Mutating a minibinder against a Desulfosporinus acetyltransferase

The target was an acetyltransferase from Desulfosporosinus, or possibly one domain of it, and the binder was an 82-residue miniprotein.

Target sequence: MVEICYLEGGQELLEKVAPLWKSLNEHHQNASKHFSRYYNQITFAKRKEEWLKNIESGKMRIDLVHSKGSYEYIGYCVSICNQNIGEVESIFVGDAYRNMGIGRCLMQRALDWMDQQSVKTKRISVAVGNEQVLKFYQGFGFFPRSVMLEQVSEKLSNLE

Starting binder: GSRRLIALRPVPDGLIVVELDDDDDDDLDVELVDKPDRYEIVITDKKTGDGPTVPLDKKDLPPGATRSVTWKNRRITITRKP

The two are predicted to dock like this:
């Protein structure tokens, strides 16, 4: 049986998220039908900058998952609360550790923290091509409200 | 409830304080091991002798910071006091 520990902290733990985020970003790149180039070009440094810019007056919570006998983290959740809005910005569990309840625990820890921050609205963004996880989020009461569409510049150029 | 002090470890710029949240349960030993660029939080179940070693880079524990480790619903809190 795999023994699991959760380490929690603030934004200073972001550098520990980087390797796992890169794995998640690769998954999105492979699953994206129209935007794989976008995921290939975005870096953790750019993502981190976007997160920190968007929470100038907010708080960040990071949960890291550690497995006994490993020096590496096997999962994480990055959550941000700003005023009345809490958002799960990124959540990942390594493939070898899926279906062990770790993702559910990370999600519950994030939601409990958001409750402690007294937010009124909780959000998660789901990348296109990763819609299979919508059932997981639905278990926590999350449903799609709107869809953002982005124009693919290279394809429009080619349609001329 | 309340926290129980488990360890105090002097460091060049202050003190590391290790606490266990569950005062009524004395089934865990927690040791803070000092390595060149990280601490290791060694948690041992006194009954089984089993438990994890959780690495924590020293740069991830700046002065004034608090970190928590949860294992088997037991919470260990590490604070770096200036």
């Amino acid at each position: 049986m795999v023994e699991i520990c959760y380490l929690e902290g603030g934004q200073e733990l972001l550098e520990k998220v980087a390797p796992l985020w890169k794995s998640l970003n690769e998954h999105h790149q492979n699953a994206s039908k129209h935007f794989s180039r976008y995921y290939n070009q975005i870096t953790f440094a750019k993502r981190k900058e976007e997160w920190l810019k968007n929470i100038e007056s907010g708080k960040m919570r990071i949960d890291l998952v550690h497995s006994k006998g490993s020096y590496e983290y096997i999962g994480y959740c990055v959550s941000i609360c700003n005023q009345n809005i809490g958002e799960v910005e990124s959540i990942f569990v390594g493939d070898a550790y899926r279906n062990m309840g770790i993702g559910r625990c990370l999600m519950q820890r994030a939601l409990d923290w958001m409750d402690q921050q007294s937010v009124k609205t909780k959000r998660i963004s789901v990348a296109v091509g990763n819609e299979q996880v919508l059932k997981f989020y639905q278990g926590f009461g999350f449903f799609p409200r709107s869809v953002m569409l982005e124009q693919v510049s290279e394809k429009l150029s080619n349609l001329e | 409830g309340s926290r129980r002090l488990i360890a105090l470890r002097p460091v060049p710029d202050g003190l590391i304080v290790v606490e266990l949240d569950d005062d009524d349960d004395d089934d865990l030993d927690v040791e803070l091991v000092d390595k060149p660029d990280r601490y290791e939080i060694v948690i041992t179940d006194k009954k089984t002798g089993d438990g994890p070693t959780v690495p924590l880079d020293k740069k991830d524990l700046p002065p004034g910071a608090t970190r928590s480790v949860t294992w088997k619903n037991r919470r260990i809190t590490i604070t770096r006091k200036p």

The site lay mostly near the target's N-terminus. It included a strand running from Glu3 to Glu8, helix residues Glu12, Leu13, Glu15 and Lys16, and, from further along the chain, His66, Ser70, Tyr71, Tyr73 and Arg109.

All structures and outcomes here were computed, and none was measured in an assay. Each step mutated the running best and was compared with it. The first running best was the starting binder, which could not be placed reliably on the target.

Step 1. L20D and A65M changed two binder strands, and G51S changed a loop. None of the old residues had a known target partner. Predicted binding was reduced, and the starting binder stayed. The variant could not be placed either, so no contacts explained the result.

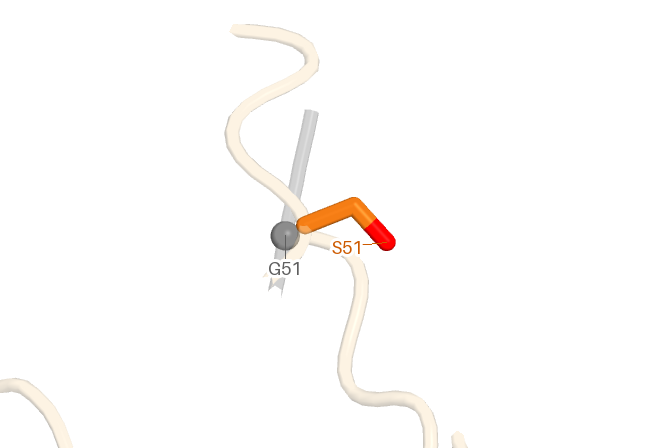
G51S, with no target residue near enough to draw; close-ups show the old side chain in gray, the new in orange and target residues in blue. Dashes in these pictures mark polar contacts in a single prediction; the description keeps to bonds found in a majority of the models.

Step 2. P52E, in the binder's fifth strand, and K72D, in a loop, put acids at two positions with no established contacts. The modelled interaction got weaker, and both were dropped. The binding arrangement remained uncertain, as did the cause.

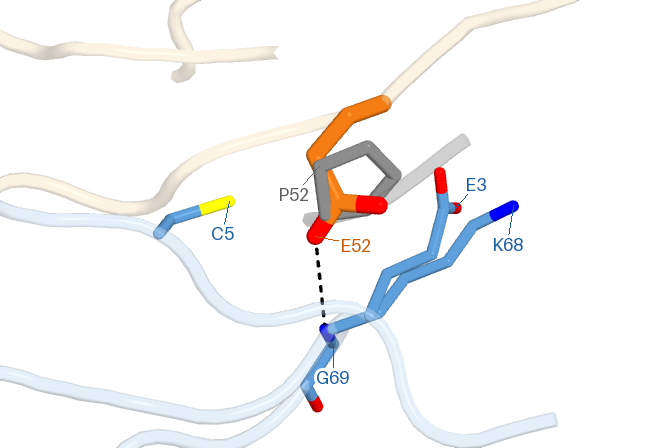
P52E with target Glu3, Cys5, Lys68 and Gly69.

Step 3. P52S replaced the same proline, while S68G removed a side chain from the sixth strand. Neither old residue could be assigned a partner. The pair was predicted to weaken binding and was set aside. Both mutations add backbone freedom, which may have been costly, but there was no dependable complex to inspect.

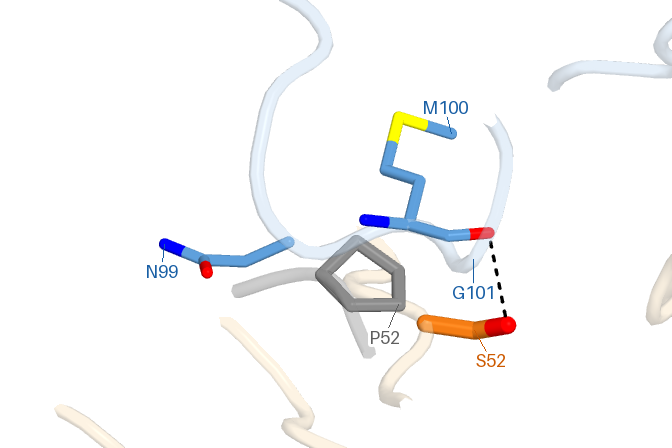
P52S with target Asn99, Met100 and Gly101, the old binder superposed on the new pose.

Step 4. V54A and D57S shortened two side chains in the fifth strand, and R75K swapped one base for another in the seventh. Their original contacts were likewise unknown. Together they were predicted to destabilize the complex, so the starting binder remained. Its variant again lacked a settled position.

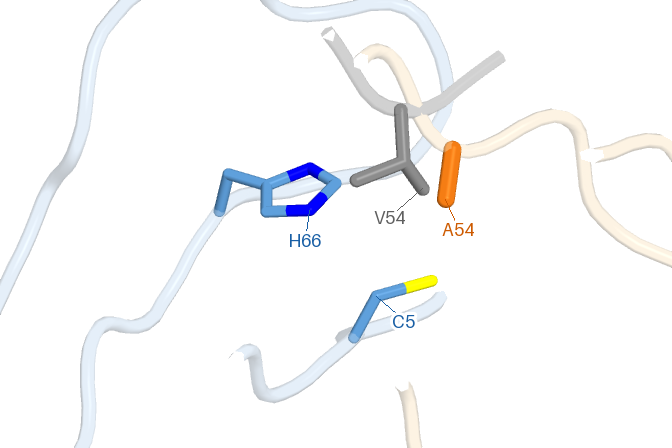
V54A with target Cys5 and His66.

Step 5. A65N gave the sixth strand a polar amide in place of an alanine with no known partner. Predicted binding was improved, and this became the running best. The binder could now be placed on the target, although Asn65 only grazed target Glu12. So faint a contact hardly explained the gain; asparagine may instead have favored a useful local backbone shape.

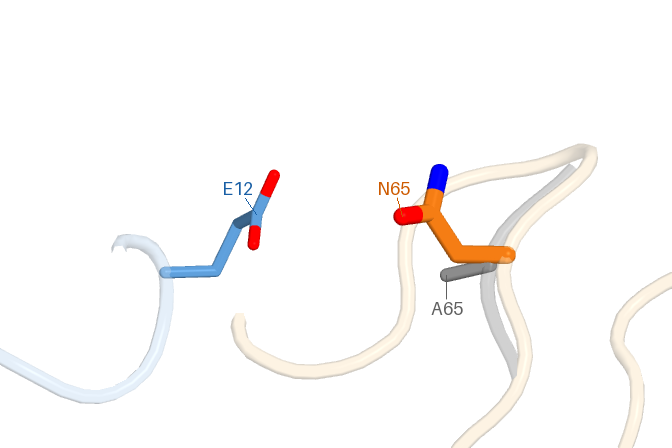
A65N with target Glu12.

Step 6. V11T, in a loop, and V17S, in the second strand, replaced valines with no lasting target contact. With them came R67L in the sixth strand, where arginine had rested against target Gly9 and Glu12 and formed a salt bridge with the latter. The modelled interaction got much stronger, and all three were carried forward.

Leu67 lay against target Leu7, Glu12 and Leu13, and binder Leu56 also reached Leu7, while Thr11 and Ser17 made no persistent contact. Covering two target leucines plausibly repaid the lost, probably water-exposed salt bridge, though R67L was never tested alone.

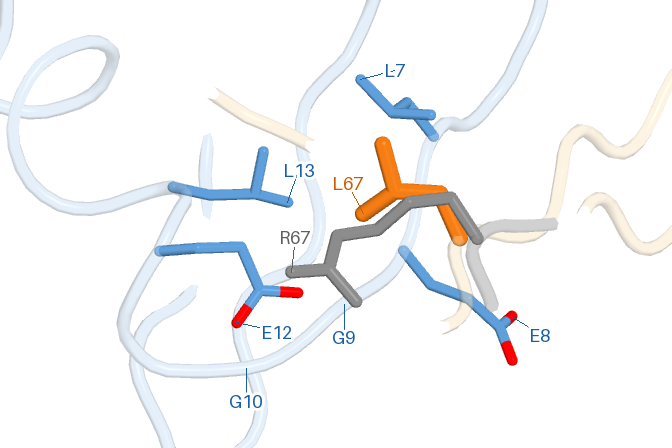
R67L with target Leu7, Gly9, Glu12 and Leu13.

Step 7. P10F and V18A altered the first and second strands, at positions that did not regularly touch the target. The pair was predicted to strengthen binding and joined the running best. Neither new residue engaged the target. Instead, binder Val54 gained contact with target Leu7 as Leu56 lost it, and binder Asp50 lost a salt bridge to target Lys68. The effect was presumably indirect, perhaps a small adjustment of the binder's sheet.

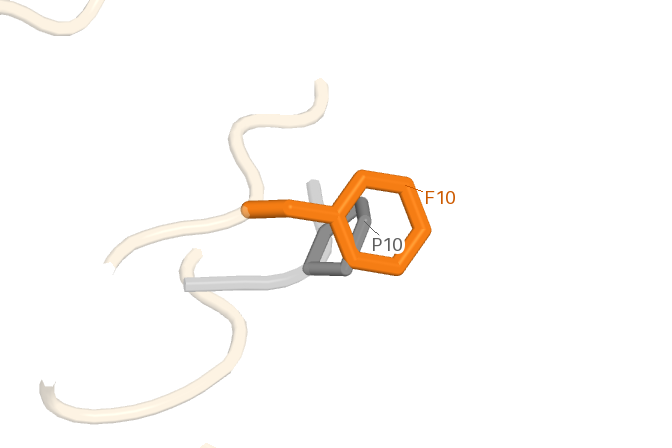
P10F, with no target residue within drawing range.

Step 8. N65Y and S68R enlarged two residues of the sixth strand. Asn65 had brushed target Glu12, while Ser68 had sat against target Glu8 and shared a backbone hydrogen bond with it. Predicted binding was sharply reduced, and both were discarded. The variant had no reliable placement. Arginine beside a glutamate looks attractive, but either bulky residue may have disturbed the close approach that strand pairing needs.

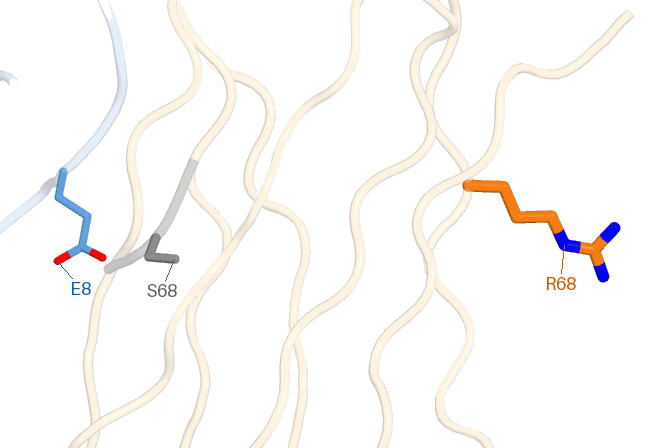
S68R with target Glu8, the variant superposed on the earlier design's pose.

Step 9. T70D and W71Y changed the far end of that strand. Thr70 had hydrogen-bonded to target Arg109 and, backbone to backbone, to Tyr6. Trp71 had covered target Glu3 and Cys5 and hydrogen-bonded to Glu3. These mutations were predicted to destabilize the complex severely and were not kept. No clear binding arrangement survived. Aspartate suits strands less than threonine does, and tyrosine covers less surface than tryptophan, so either could have been responsible.

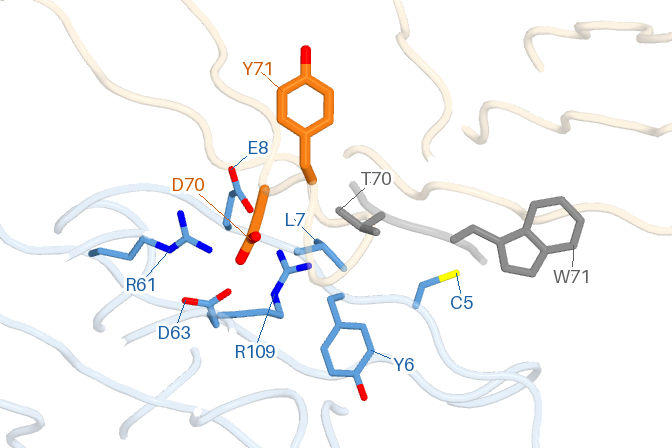
W71Y and T70D with target Cys5, Tyr6, Glu8 and Arg109, the variant overlaid on the earlier pose.

Step 10. L56Q made a fifth-strand position polar, where the leucine no longer had a persistent target contact. The modelled interaction got far weaker, and leucine stayed. Gln56 only skimmed target Leu7, Leu13 and Tyr73. Binder Val54 lost target Cys5, and binder Asp60 no longer rested on Leu13 and Lys16. New salt bridges, from binder Asp50 to target Lys68 and binder Lys72 to target Glu3, did not compensate. Leu56 probably supported the hydrophobic interface from just behind it.

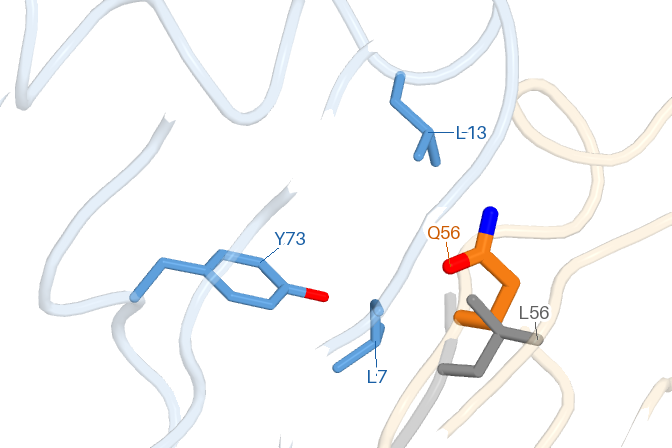
L56Q with target Leu7, Leu13 and Tyr73.

Step 11. P55H replaced a fifth-strand proline that leaned on target His66. In the sixth strand, T66I replaced a light touch on target Glu12, and T70K replaced the threonine bonded to Tyr6 and Arg109. Predicted binding fell steeply, leaving the running best as it was. The variant could not be positioned with confidence. Lysine near Arg109 might have been repelled, but the three effects could not be separated.

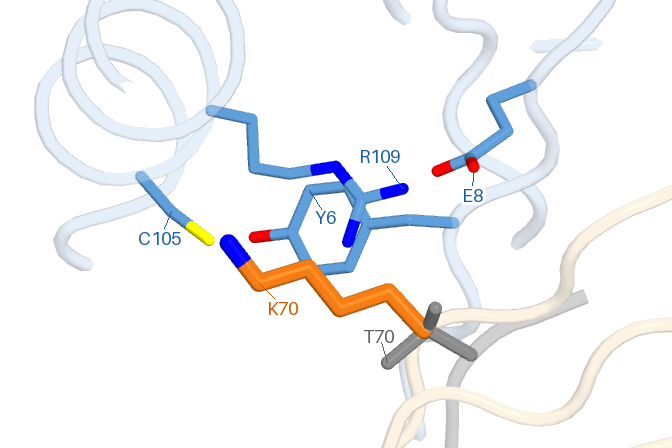
T70K with target Tyr6, Glu8, Cys105 and Arg109, the variant overlaid on the earlier pose.

Step 12. F10K put a charge in the first strand, where phenylalanine had no regular target partner. Predicted binding was essentially unchanged, and Phe10 was retained. Lys10 also stayed clear of the target, and the bridge from binder Asp50 to target Lys68 returned. The gain in step 7 therefore seemed not to require an aromatic ring here.

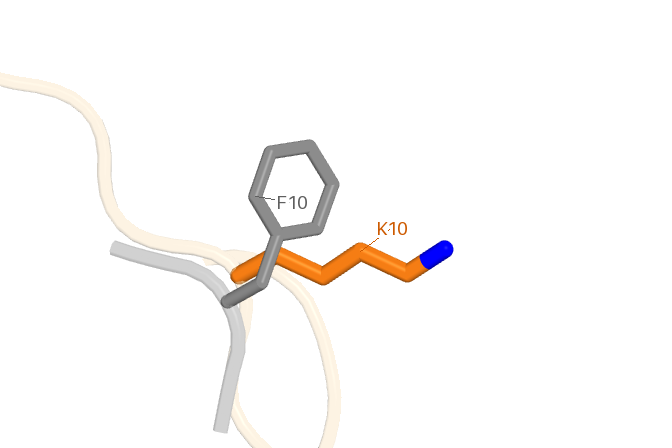
F10K, with no target residue close enough to show.

Step 13. A18V restored a valine away from the interface, N65M replaced the asparagine grazing target Glu12, and K59P changed a loop. Lys59 had formed a salt bridge with target Glu15 while lying near the like-charged Lys16. The trio was predicted to weaken binding greatly and was rejected.

Met65 settled against Glu12, and binder Asp50 and Lys72 bridged to target Lys68 and Glu3, but neither Val18 nor Pro59 held a target contact. Losing the Glu15 bridge was one plausible cause, and undoing part of step 7 was another.

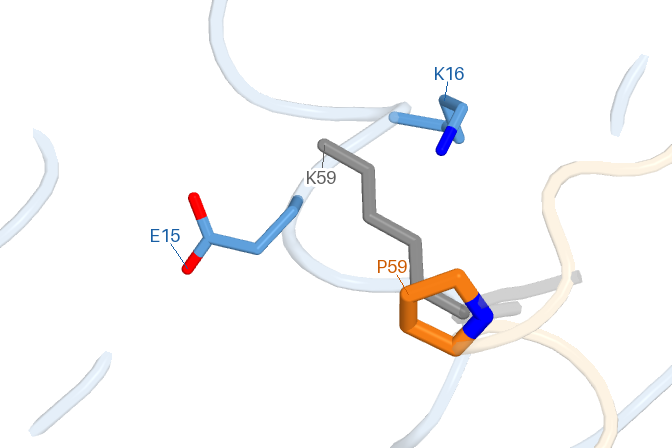
K59P with target Glu15 and Lys16.

Step 14. V54A and V69S shrank valines in the fifth and sixth strands. Val54 had nestled against target Cys5, Leu7 and His66, while Val69 had lightly touched Cys5, Tyr6 and Leu7. A large destabilization of the complex was predicted, so both valines stayed. The variant lost any dependable placement, probably because the pair removed hydrophobic cover and two good strand-forming residues at once.

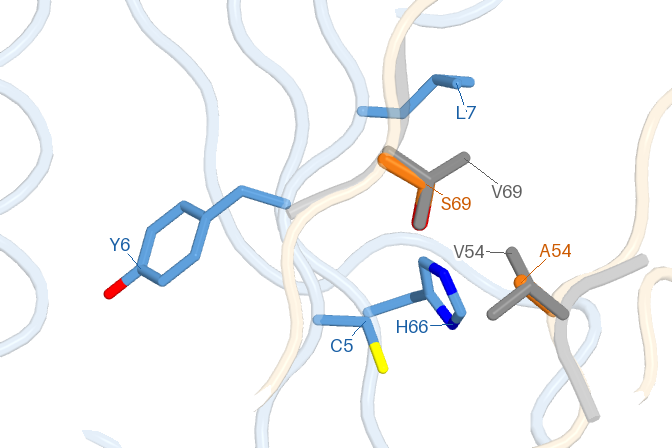
V54A and V69S with target Cys5, Tyr6, Leu7 and His66.

Step 15. L32V changed a third-strand residue with no lasting contact, and R38H a fourth-strand residue that grazed target Tyr71. L67W enlarged the leucine lying on target Leu7 and Leu13. The modelled interaction became much weaker, and none was adopted.

Trp67 still reached both leucines, while Val32 and His38 held no contact. Binder Val69 pressed onto target Cys5 and Leu7, Val54 lost Cys5, and the Asp50 bridge reappeared. The large ring may have shifted the packing, though the other mutations could have contributed.

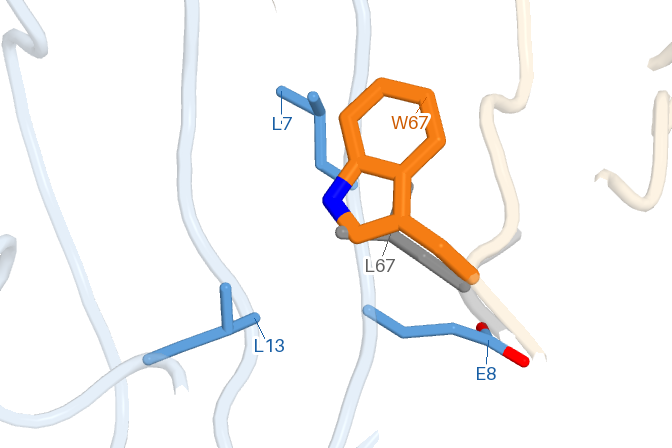
L67W with target Leu7, Glu8 and Leu13.

Step 16. L67V, on its own, shortened that same contact with target Leu7 and Leu13. Predicted binding stayed about level, and the running best kept its leucine. Val67 held Leu7 but no longer reached Leu13. This suggested that Leu7 was the more important partner, or that valine's liking for strands offset the loss.

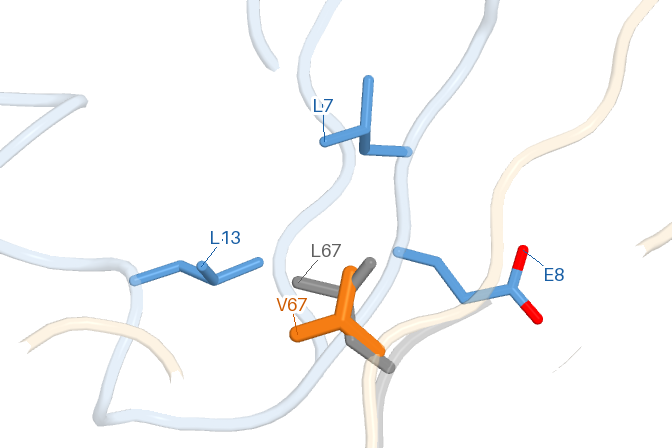
L67V with target Leu7, Glu8 and Leu13.

Step 17. D60Q neutralized a loop aspartate that lay against target Leu13 and Lys16, forming a salt bridge with Lys16 close to the like-charged Glu15. L67I and S68L changed the residues on target Leu7 and Leu13 and on Glu8, respectively. Predicted binding was heavily reduced, and all three were dropped. No trustworthy placement remained. Since valine had been tolerated at 67, the lost bridge or the bulk at 68 seemed likelier causes than isoleucine.

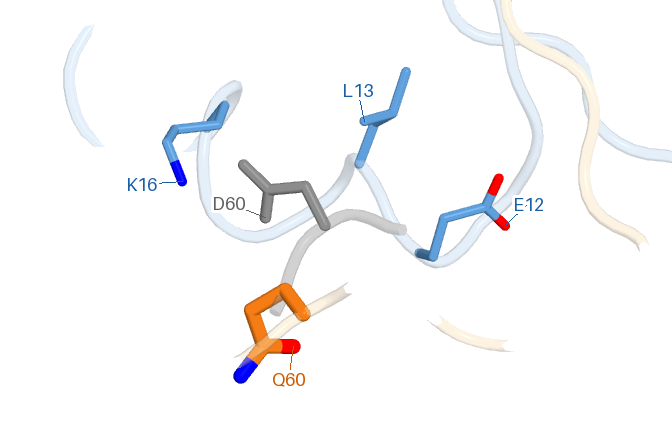
D60Q with target Glu12, Leu13 and Lys16, the variant superposed on the earlier pose.

Step 18. K59M removed the charge of the loop lysine paired with target Glu15, while keeping a long side chain. This was predicted to weaken binding substantially, so lysine stayed. Met59 found no steady partner, and binder Val54 lost target Leu7 and His66. Binder Glu40 gained a hydrogen bond to target Tyr71, and binder Asp50 and Pro52 engaged target Lys68, without making up the loss. Consistent with step 13, the Glu15 bridge appeared to help hold the binder in position.

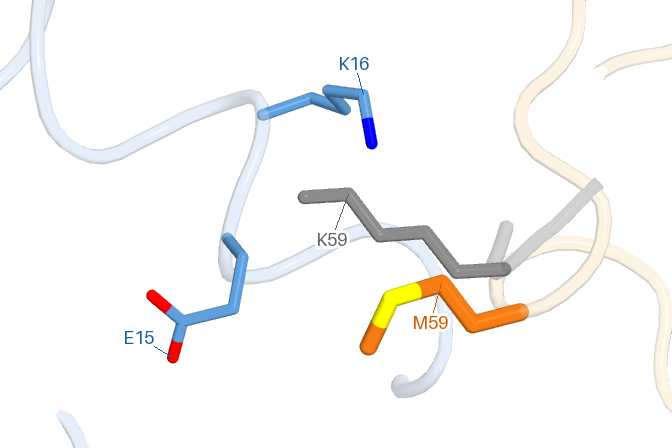
K59M with target Glu15 and Lys16.

The best design overall came from step 7 and carried P10F, V11T, V17S, V18A, A65N and R67L. Its predicted binding was far stronger than that of the start, and its interface was modelled with confidence.

Final binder: GSRRLIALRFTPDGLISAELDDDDDDDLDVELVDKPDRYEIVITDKKTGDGPTVPLDKKDLPPGNTLSVTWKNRRITITRKP

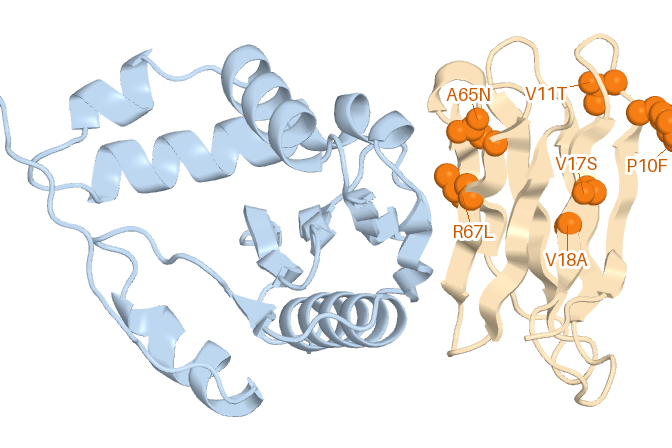
The whole final complex, with the target in pale blue, the binder in pale orange and side chains that differ from the start as orange spheres.

So what did this target want? The predictions favored a binder strand paired with its own, through backbone hydrogen bonds from binder Ser68 to target Glu8 and from Thr70 to Tyr6. Thr70 also bonded to target Arg109, and Trp71 covered Glu3 and Cys5. Alongside, they favored modest hydrophobic side chains over target Cys5, Leu7, Leu13 and His66: binder Pro52, Val54, Pro55 and leucine or valine at 67, backed by Leu56.

Around this patch, the favored design matched charges. Binder Lys59 paired with target Glu15, Asp57 and Asp60 with Lys16, and Arg75 with Glu8. Near target Glu12 it had Pro62 and the lightly touching Asn65.

The clearest things to avoid, by prediction, were a polar glutamine at 56 and loss of the positive charge at 59. Bulk at 67 or 68, charge at 70 and shrinking the valines at 54 and 69 were also disfavored, though only in combinations. Extra peripheral salt bridges, such as the one to target Lys68, never made up for disturbed central contacts in these models.